# Reshaping an antibody Fv against a helix-turn-helix domain

A glycine with its backbone exposed sits in a loop between helices of the target, a helix-turn-helix domain from Pasteurellaceae. The structures and binding effects described here all come from computation, not from experiment.

Target: MRISDRLKQILGVKGMSIKEFSELTGISYRSAMNYLNERRYPNVEGLVKIHKALGIGITWLLTGKGVMFQSTM

Starting Fv: VH: EVQLQQSGAELVRPGASVKLSCTASGFTVTDSAMHWVKQRPEQGLEWIGRILFRNGNTRYAPKFQDKATITADTSSNTAYLQLSSLTSEDTAVYYCTRAHHRSGLGLDYWGQGTTLTVSS VL: DIQMTQTTSSLSASLGDRVTISCRASQDIGIALNWYQQKPDGTVKLLIYYSSNLASGVPSRFSGSGSGTDYSLTISNLEQEDIATYFCQQDLDYPLTFGGGTKVEIK

In silico complex, binder last:
């Protein structure tokens, strides 16, 4: 699975629209769409925004290994 | 294999309530959302709402906020759509459908549909 | 709410034809567009997600394109089994909304 596939999985598991993802993370929905279609990878700032807003494990997002959600969520 | 098995056709009177069911098999339901879609010939497809099996969290289209109640029983892998104060406008086919795939909110598996007829 | 419009409600084509179905959004939805096939018996399946991605098990003769407000589903070589109604749907924002459908028939 690619990073974009794991991002799509987050939306599905959380029942979250692209607009909601954008609002919660602070990532513009144009950037969010580009991440989801793999036109662009999230930079370090984008990864931190996703982690902080949604409790996503960065290692899991990048590699598929480890936990999808941090236990604090 | 993934399957969504819906309850059978219903014939009900105006003013009554009905509860439709959708039983999932072939996947882990706690990783997914169940969506409900209404289809009338002249209205096309209308999204009603969805429930997350993990925590029971729901979302509804505004049009259905006071008409529909979506619930789920994770132990039986079953989601329910309850419709209240039925009128002829509620006569339709109702589908349950899954969103769990890497397609985001793409609805990748659909039940067979349940026909509801509201007749005086 | 985001309105989805399929102005062509039905079309007829011959086996082997290239068929294009159009869909328009009431606002810019980027790539947040899905396509579904509903067979005459009521069976529905996902064909295309995020404007152009082919869903698992869908024949390669199906393709999707478009961005912004204008989208197309193309069947490159129409087959008998492609008799169905095709719906577009946006997933940018709730409520999820569908186009009115385009019925494809064989001449």
């Amino acid at each position: 699975m690619r990073i974009s596939d794991r991002l799509k999985q987050i939306l599905g598991v959380k029942g979250m629209s692209i607009k909601e993802f954008s609002e919660l993370t602070g990532i513009s929905y144009r950037s969010a769409m580009n991440y989801l279609n793999e036109r662009r990878y999230p930079n370090v700032e984008g990864l931190v925004k996703i982690h902080k807003a949604l409790g996503i494990g960065i290692t899991w997002l990048l590699t598929g290994k480890g936990v999808m959600f941090q236990s604090t969520m | 294999e993934v399957q969504l098995q819906q309850s059978g056709a219903e014939l009900v009177r105006p003013g009554a309530s009905v509860k439709l069911s959708c039983t999932a098999s072939g996947f882990t339901v706690t990783d997914s959302a169940m969506h409900w879609v209404k289809q009338r010939p002249e209205q096309g497809l209308e999204w009603i709402g969805r429930i997350l099996f993990r925590n029971g969290n729901t979302r509804y289209a505004p049009k259905f906020q006071d008409k529909a109640t979506i619930t789920a029983d994770t132990s039986s892998n079953t989601a329910y759509l309850q419709l209240s104060s039925l009128t002829s406008e509620d006569t339709a086919v109702y589908y349950c459908t899954r969103a769990h795939h890497r397609s985001g909110l793409g609805l990748d598996y659909w039940g067979q549909g349940t026909t509801l007829t509201v007749s005086s | 709410d985001i309105q989805m419009t399929q102005t062509t409600s039905s079309l007829s084509a011959s086996l082997g034809d290239r068929v294009t179905i159009s869909c328009r959004a009431s606002q810019d939805i980027g790539i947040a567009l899905n396509w579904y096939q509903q067979k005459p018996d009521g069976t529905v399946k996902l064909l295309i997600y995020y404007s152009s991605n082919l869903a698992s098990g869908v024949p390669s003769r199906f393709s999707g394109s478009g961005s912004g407000t204008d989208y197309s589903l193309t069947i490159s070589n129409l087959e008998q089994e492609d008799i169905a109604t095709y719906f577009c749907q946006q997933d940018l924002d709730y409520p999820l909304t569908f186009g009115g459908g385009t019925k494809v028939e064989i001449k």

Numbering is sequential along each chain. Antibody residues are marked VH or VL, and unmarked residues belong to the target.

The glycine is G15, and both VH R50 and VL Y94 hydrogen-bond to its backbone. VH L105 lies along the same loop, while CDR-L3 reaches the helix beginning at I18. Each trial is compared with the best design so far, called the reference.

## Trial 1

VH L52M in CDR-H2 is paired with VL D93Q in CDR-L3. The leucine rests against K14, and the aspartate lies against K19, forming a salt bridge.

The pair is strongly disfavored by the calculation, which finds no reliable binding pose. Glutamine cannot supply the charge that complements K19, but the methionine could also be responsible.

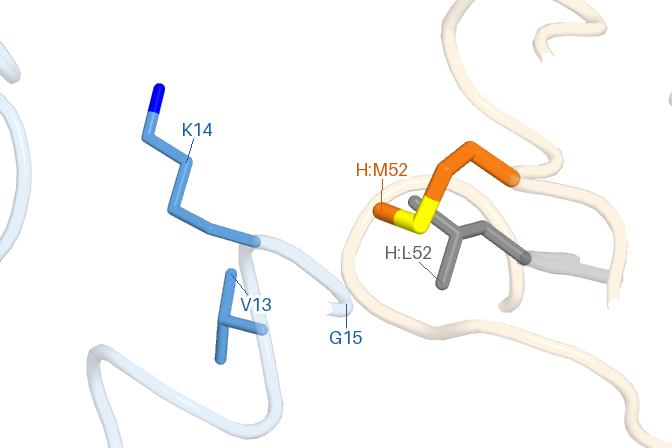
VH L52M near V13, K14 and G15, with the old side chain gray, the new one orange and the target's residues blue. Here and below, any dashes link polar atoms that lie close in one sampled model; some don't hold up in repeat predictions, and the text doesn't count them.

## Trial 2

VL D91L replaces a CDR-L3 aspartate that only grazes S17 and I18.

Predicted binding is reduced, and the pose becomes uncertain. Such faint contacts do not explain the loss; perhaps a polar side chain here helps shape the loop.

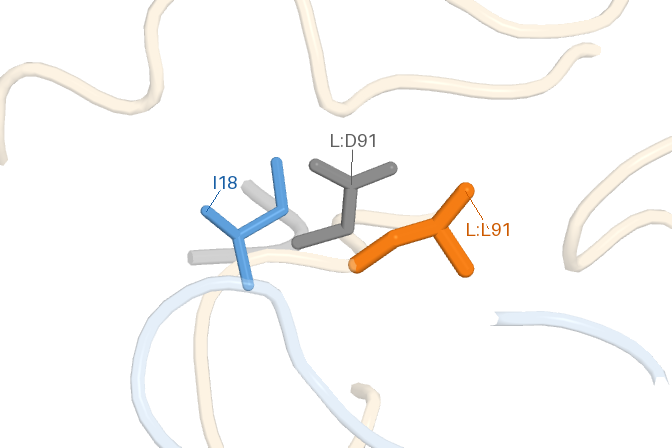
VL D91L beside I18.

## Trial 3

VL L92F enlarges a CDR-L3 residue that nestles against I18 and Y29 and makes backbone-to-backbone hydrogen bonds with I18 and K19.

This variant is predicted to bind more tightly and becomes the reference. The phenylalanine touches I18, K19 and Y29. Its backbone keeps the bond to K19 and bonds to S17 in place of I18, while VL Y94 loses its packing against G15. The broad ring probably covers this hydrophobic patch better than leucine does.

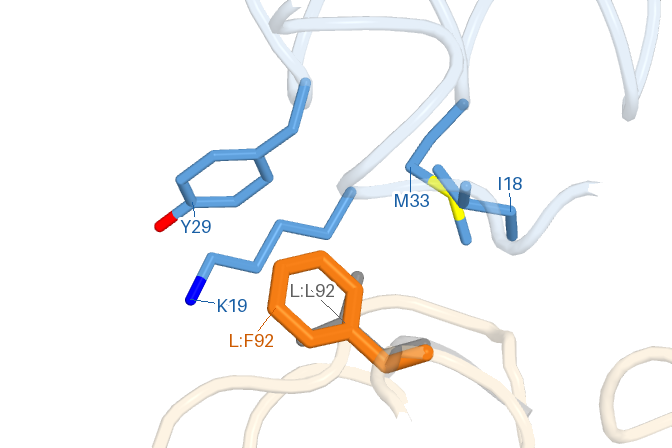
VL L92F among I18, K19, Y29 and M33.

## Trial 4

VL I29L accompanies VL Y94G. The CDR-L1 isoleucine brushes M33, while the CDR-L3 tyrosine bonds to the G15 backbone and lies against S17 and E20.

Together they are predicted to diminish binding greatly, leaving no dependable pose. Losing the tyrosine's ring and hydroxyl is the likelier cause, though this trial cannot separate the replacements.

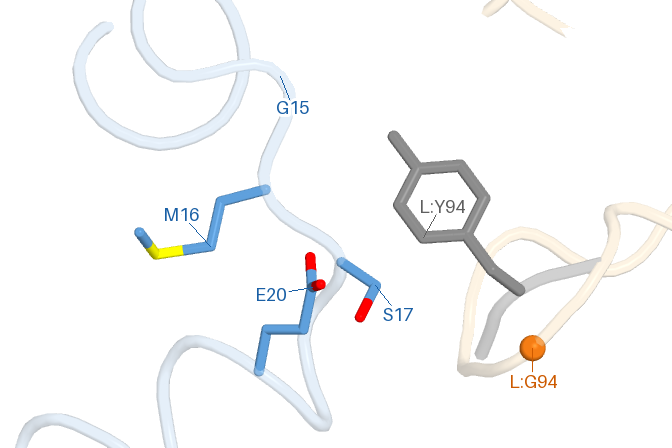
VL Y94G, overlaid on the reference pose, with G15, M16, S17 and E20.

## Trial 5

VH S32A removes a hydroxyl from a CDR-H1 residue with no lasting target contact.

Predicted binding is essentially unchanged, and the reference keeps its serine. Alanine makes no lasting contact either, so the hydroxyl appears to matter little.

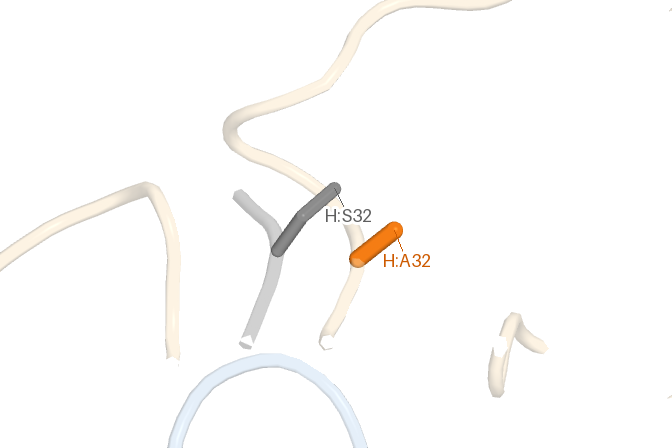
VH S32A, with no target residue close enough to draw.

## Trial 6

VL G30A adds a methyl group where CDR-L1 skims M33. Alongside it, VL Y94S shortens the residue that touches G15, S17 and E20.

The variant is predicted to bind far more weakly, and its placement is unresolved. Serine has a hydroxyl but probably cannot reach as tyrosine does. The alanine may also strain its loop.

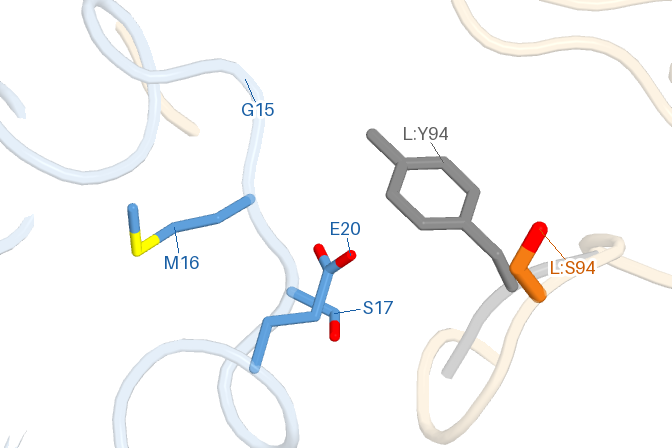
VL Y94S near G15, M16, S17 and E20.

## Trial 7

VH R59F puts an aromatic ring in place of the CDR-H2 arginine that forms a salt bridge with E20.

The calculation strongly disfavors this replacement and yields no trustworthy pose. Phenylalanine offers a carboxylate neither charge nor hydrogen bonds, which suggests that the salt bridge matters.

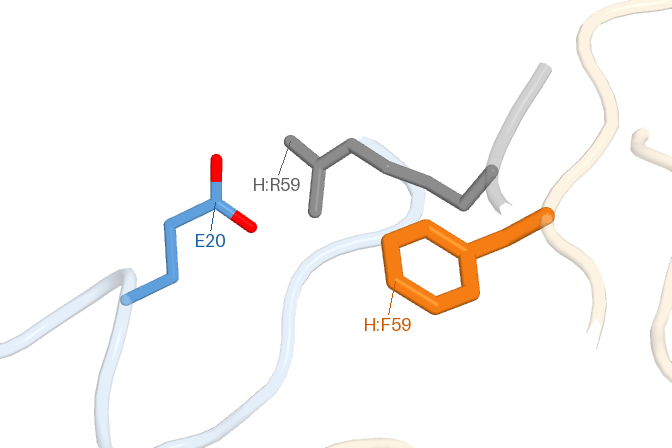
VH R59F beside E20.

## Trial 8

VH L52V comes with VH L105F. The first leucine now only grazes V13, K14 and G15, while the second, in CDR-H3, sits against G15, M16 and S17.

Predicted binding is sharply reduced, with no settled pose. A rigid ring may fit the loop poorly, or valine may disturb CDR-H2.

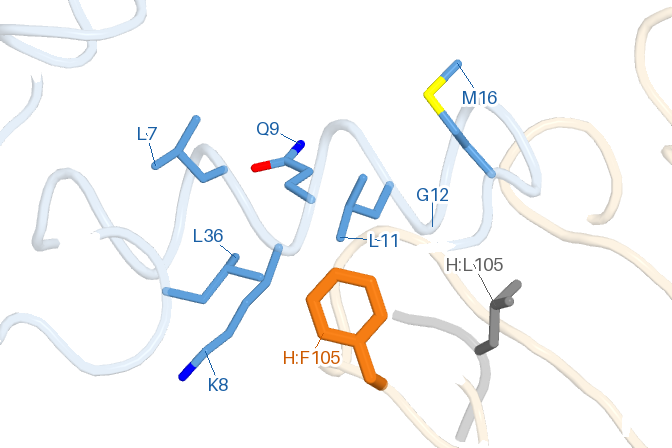
VH L105F, overlaid on the reference pose, near K8, L11, G12, M16 and L36.

## Trial 9

The same leucines, both beside the G15 loop, undergo the replacements VH L52Q and VH L105W.

This combination is predicted to bind much more weakly, and no convincing complex emerges. Tryptophan could crowd the loop, although the polar glutamine may share the blame.

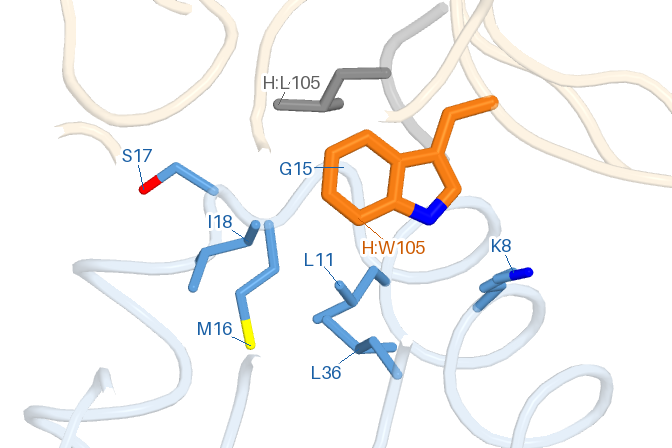
VH L105W, overlaid on the reference pose, near K8, L11, G15, M16, S17 and I18.

## Trial 10

VH L105D brings a charge to the position touching G15, M16 and S17. VL I31L shifts the branch of a CDR-L1 side chain that leans on M33 and N37.

A large reduction in binding is predicted, and the pose is unreliable. Burying a carboxylate is probably costly. VH L105 may need both its size and its nonpolar character, but none of these variants changes it alone.

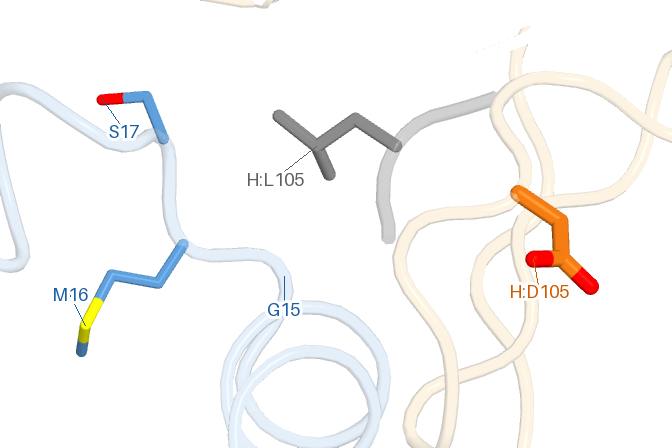
VH L105D, overlaid on the reference pose, with G15, M16 and S17.

## Trial 11

VL Y94N, made alone, puts a short amide where tyrosine bonds to G15 and contacts S17 and E20.

It is heavily disfavored by the calculation, with no clear pose. The loss can now be assigned to this position. Asparagine can form hydrogen bonds but presumably lacks the reach and flat surface needed.

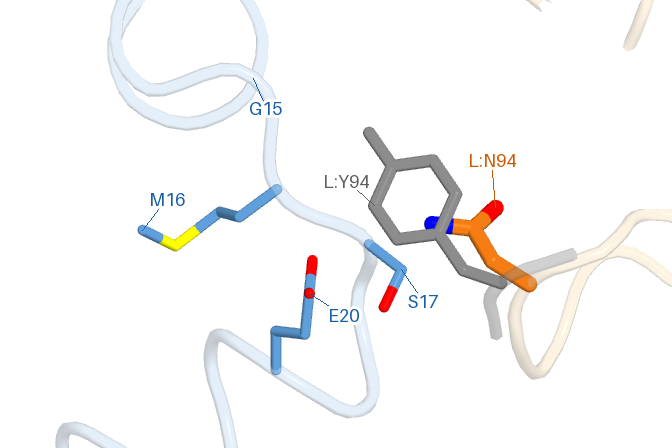
VL Y94N near G15, M16, S17 and E20.

## Trial 12

VH R50P replaces the CDR-H2 arginine that hydrogen-bonds to the G15 backbone.

The replacement is predicted to diminish binding severely, and the Fv finds no firm placement. Proline cannot donate that bond and may also distort the strand it occupies.

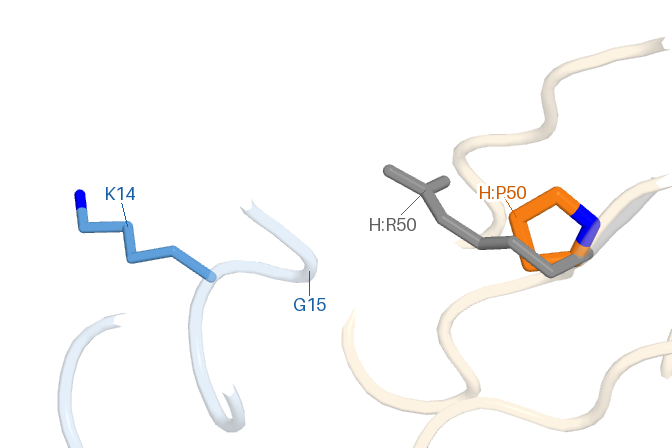
VH R50P, overlaid on the reference pose, with K14 and G15.

## Trial 13

VL Y94R offers a long, positive side chain in place of the tyrosine contacting G15, S17 and E20.

Predicted binding is greatly reduced, without a credible pose. Length and a charge opposite to that of E20 are apparently insufficient. Every variant here points to a need for tyrosine's rigid ring and precisely placed hydroxyl.

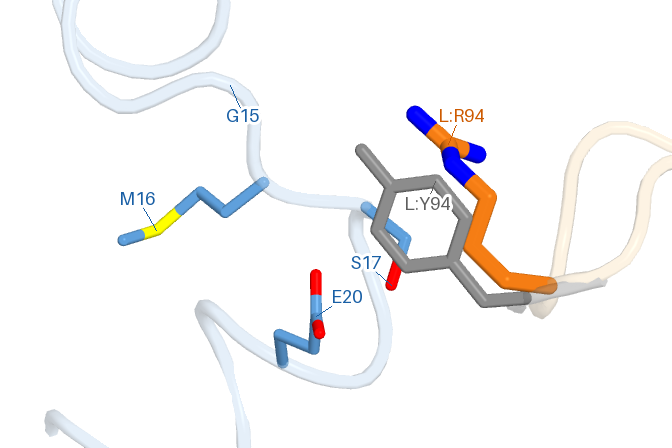
VL Y94R near G15, M16, S17 and E20.

## Trial 14

VH H100D and VH G106L alter CDR-H3 residues that have no persistent contact with the target.

The pair is predicted to boost binding, and both replacements enter the reference. Neither new residue makes steady contact. However, VH G104 gains a backbone-to-backbone hydrogen bond with K8, VL D93 bonds to S17, and VL Y94 regains its packing against G15. The benefit is probably indirect, through loop shape, and cannot be credited to either replacement alone.

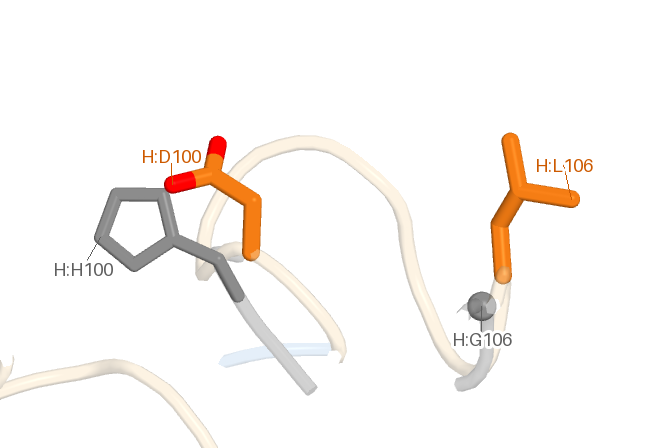
VH H100D and VH G106L, with no target residue close enough to draw.

## Trial 15

VH S103F enlarges a CDR-H3 serine that brushes K8. VL D91E lengthens the aspartate that grazes S17 and I18.

Predicted binding is improved, so both are carried forward. Neither new side chain holds a steady contact, but VH H101 leaves Q9 to lie against G12 and bond to its backbone. Meanwhile, VL D28 loses a salt bridge with R30, and VL D93 moves close to the like-charged E20.

These mixed changes do not fully explain the gain, and neither replacement is tested alone. Unlike the earlier leucine, glutamate preserves the charge of VL D91, which may help support its loop.

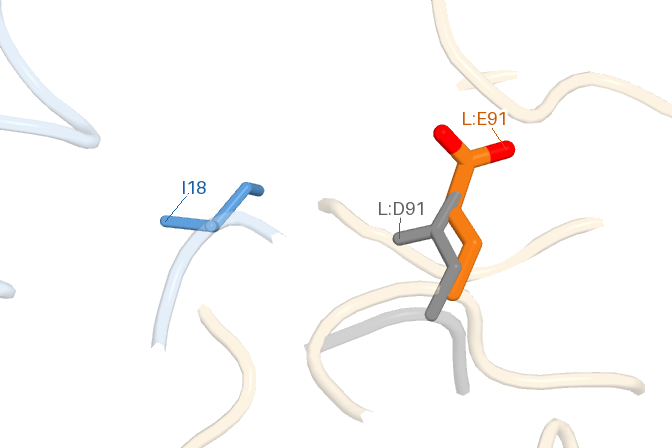
VL D91E beside I18.

## The resulting design

The best design overall comes from trial 15 and carries VH H100D, VH S103F, VH G106L, VL D91E and VL L92F. It is predicted to bind far more tightly than the starting Fv, with a confidently modelled interface.

Final Fv: VH: EVQLQQSGAELVRPGASVKLSCTASGFTVTDSAMHWVKQRPEQGLEWIGRILFRNGNTRYAPKFQDKATITADTSSNTAYLQLSSLTSEDTAVYYCTRADHRFGLLLDYWGQGTTLTVSS VL: DIQMTQTTSSLSASLGDRVTISCRASQDIGIALNWYQQKPDGTVKLLIYYSSNLASGVPSRFSGSGSGTDYSLTISNLEQEDIATYFCQQEFDYPLTFGGGTKVEIK

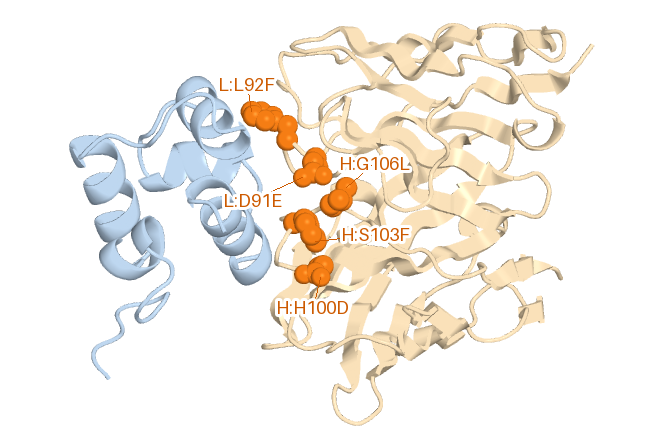
The final complex, with the target pale blue, the Fv pale orange and side chains that differ from the start as orange spheres.

## What this target wants

The predictions favor hydrogen bonds to the exposed G15 backbone from VH R50 and VL Y94, with the tyrosine ring also covering S17 and E20. They favor a positive charge at VH R59 to meet E20, and an aromatic ring at VL F92 against I18, K19, Y29 and M33. Replacements in CDR-H3 that make no steady contact can also help, apparently by repositioning neighbors such as VH H101 near G12.

With less certainty, because they change only in pairs, the predictions favor keeping VH L52 and VH L105 against the loop, VL I31 against N37, and the acidic VL D93 opposite K19. They argue against shrinking VL Y94 or making it charged, placing proline at VH R50, removing the charge of VH R59, or exchanging the acid at VL position 91 for leucine.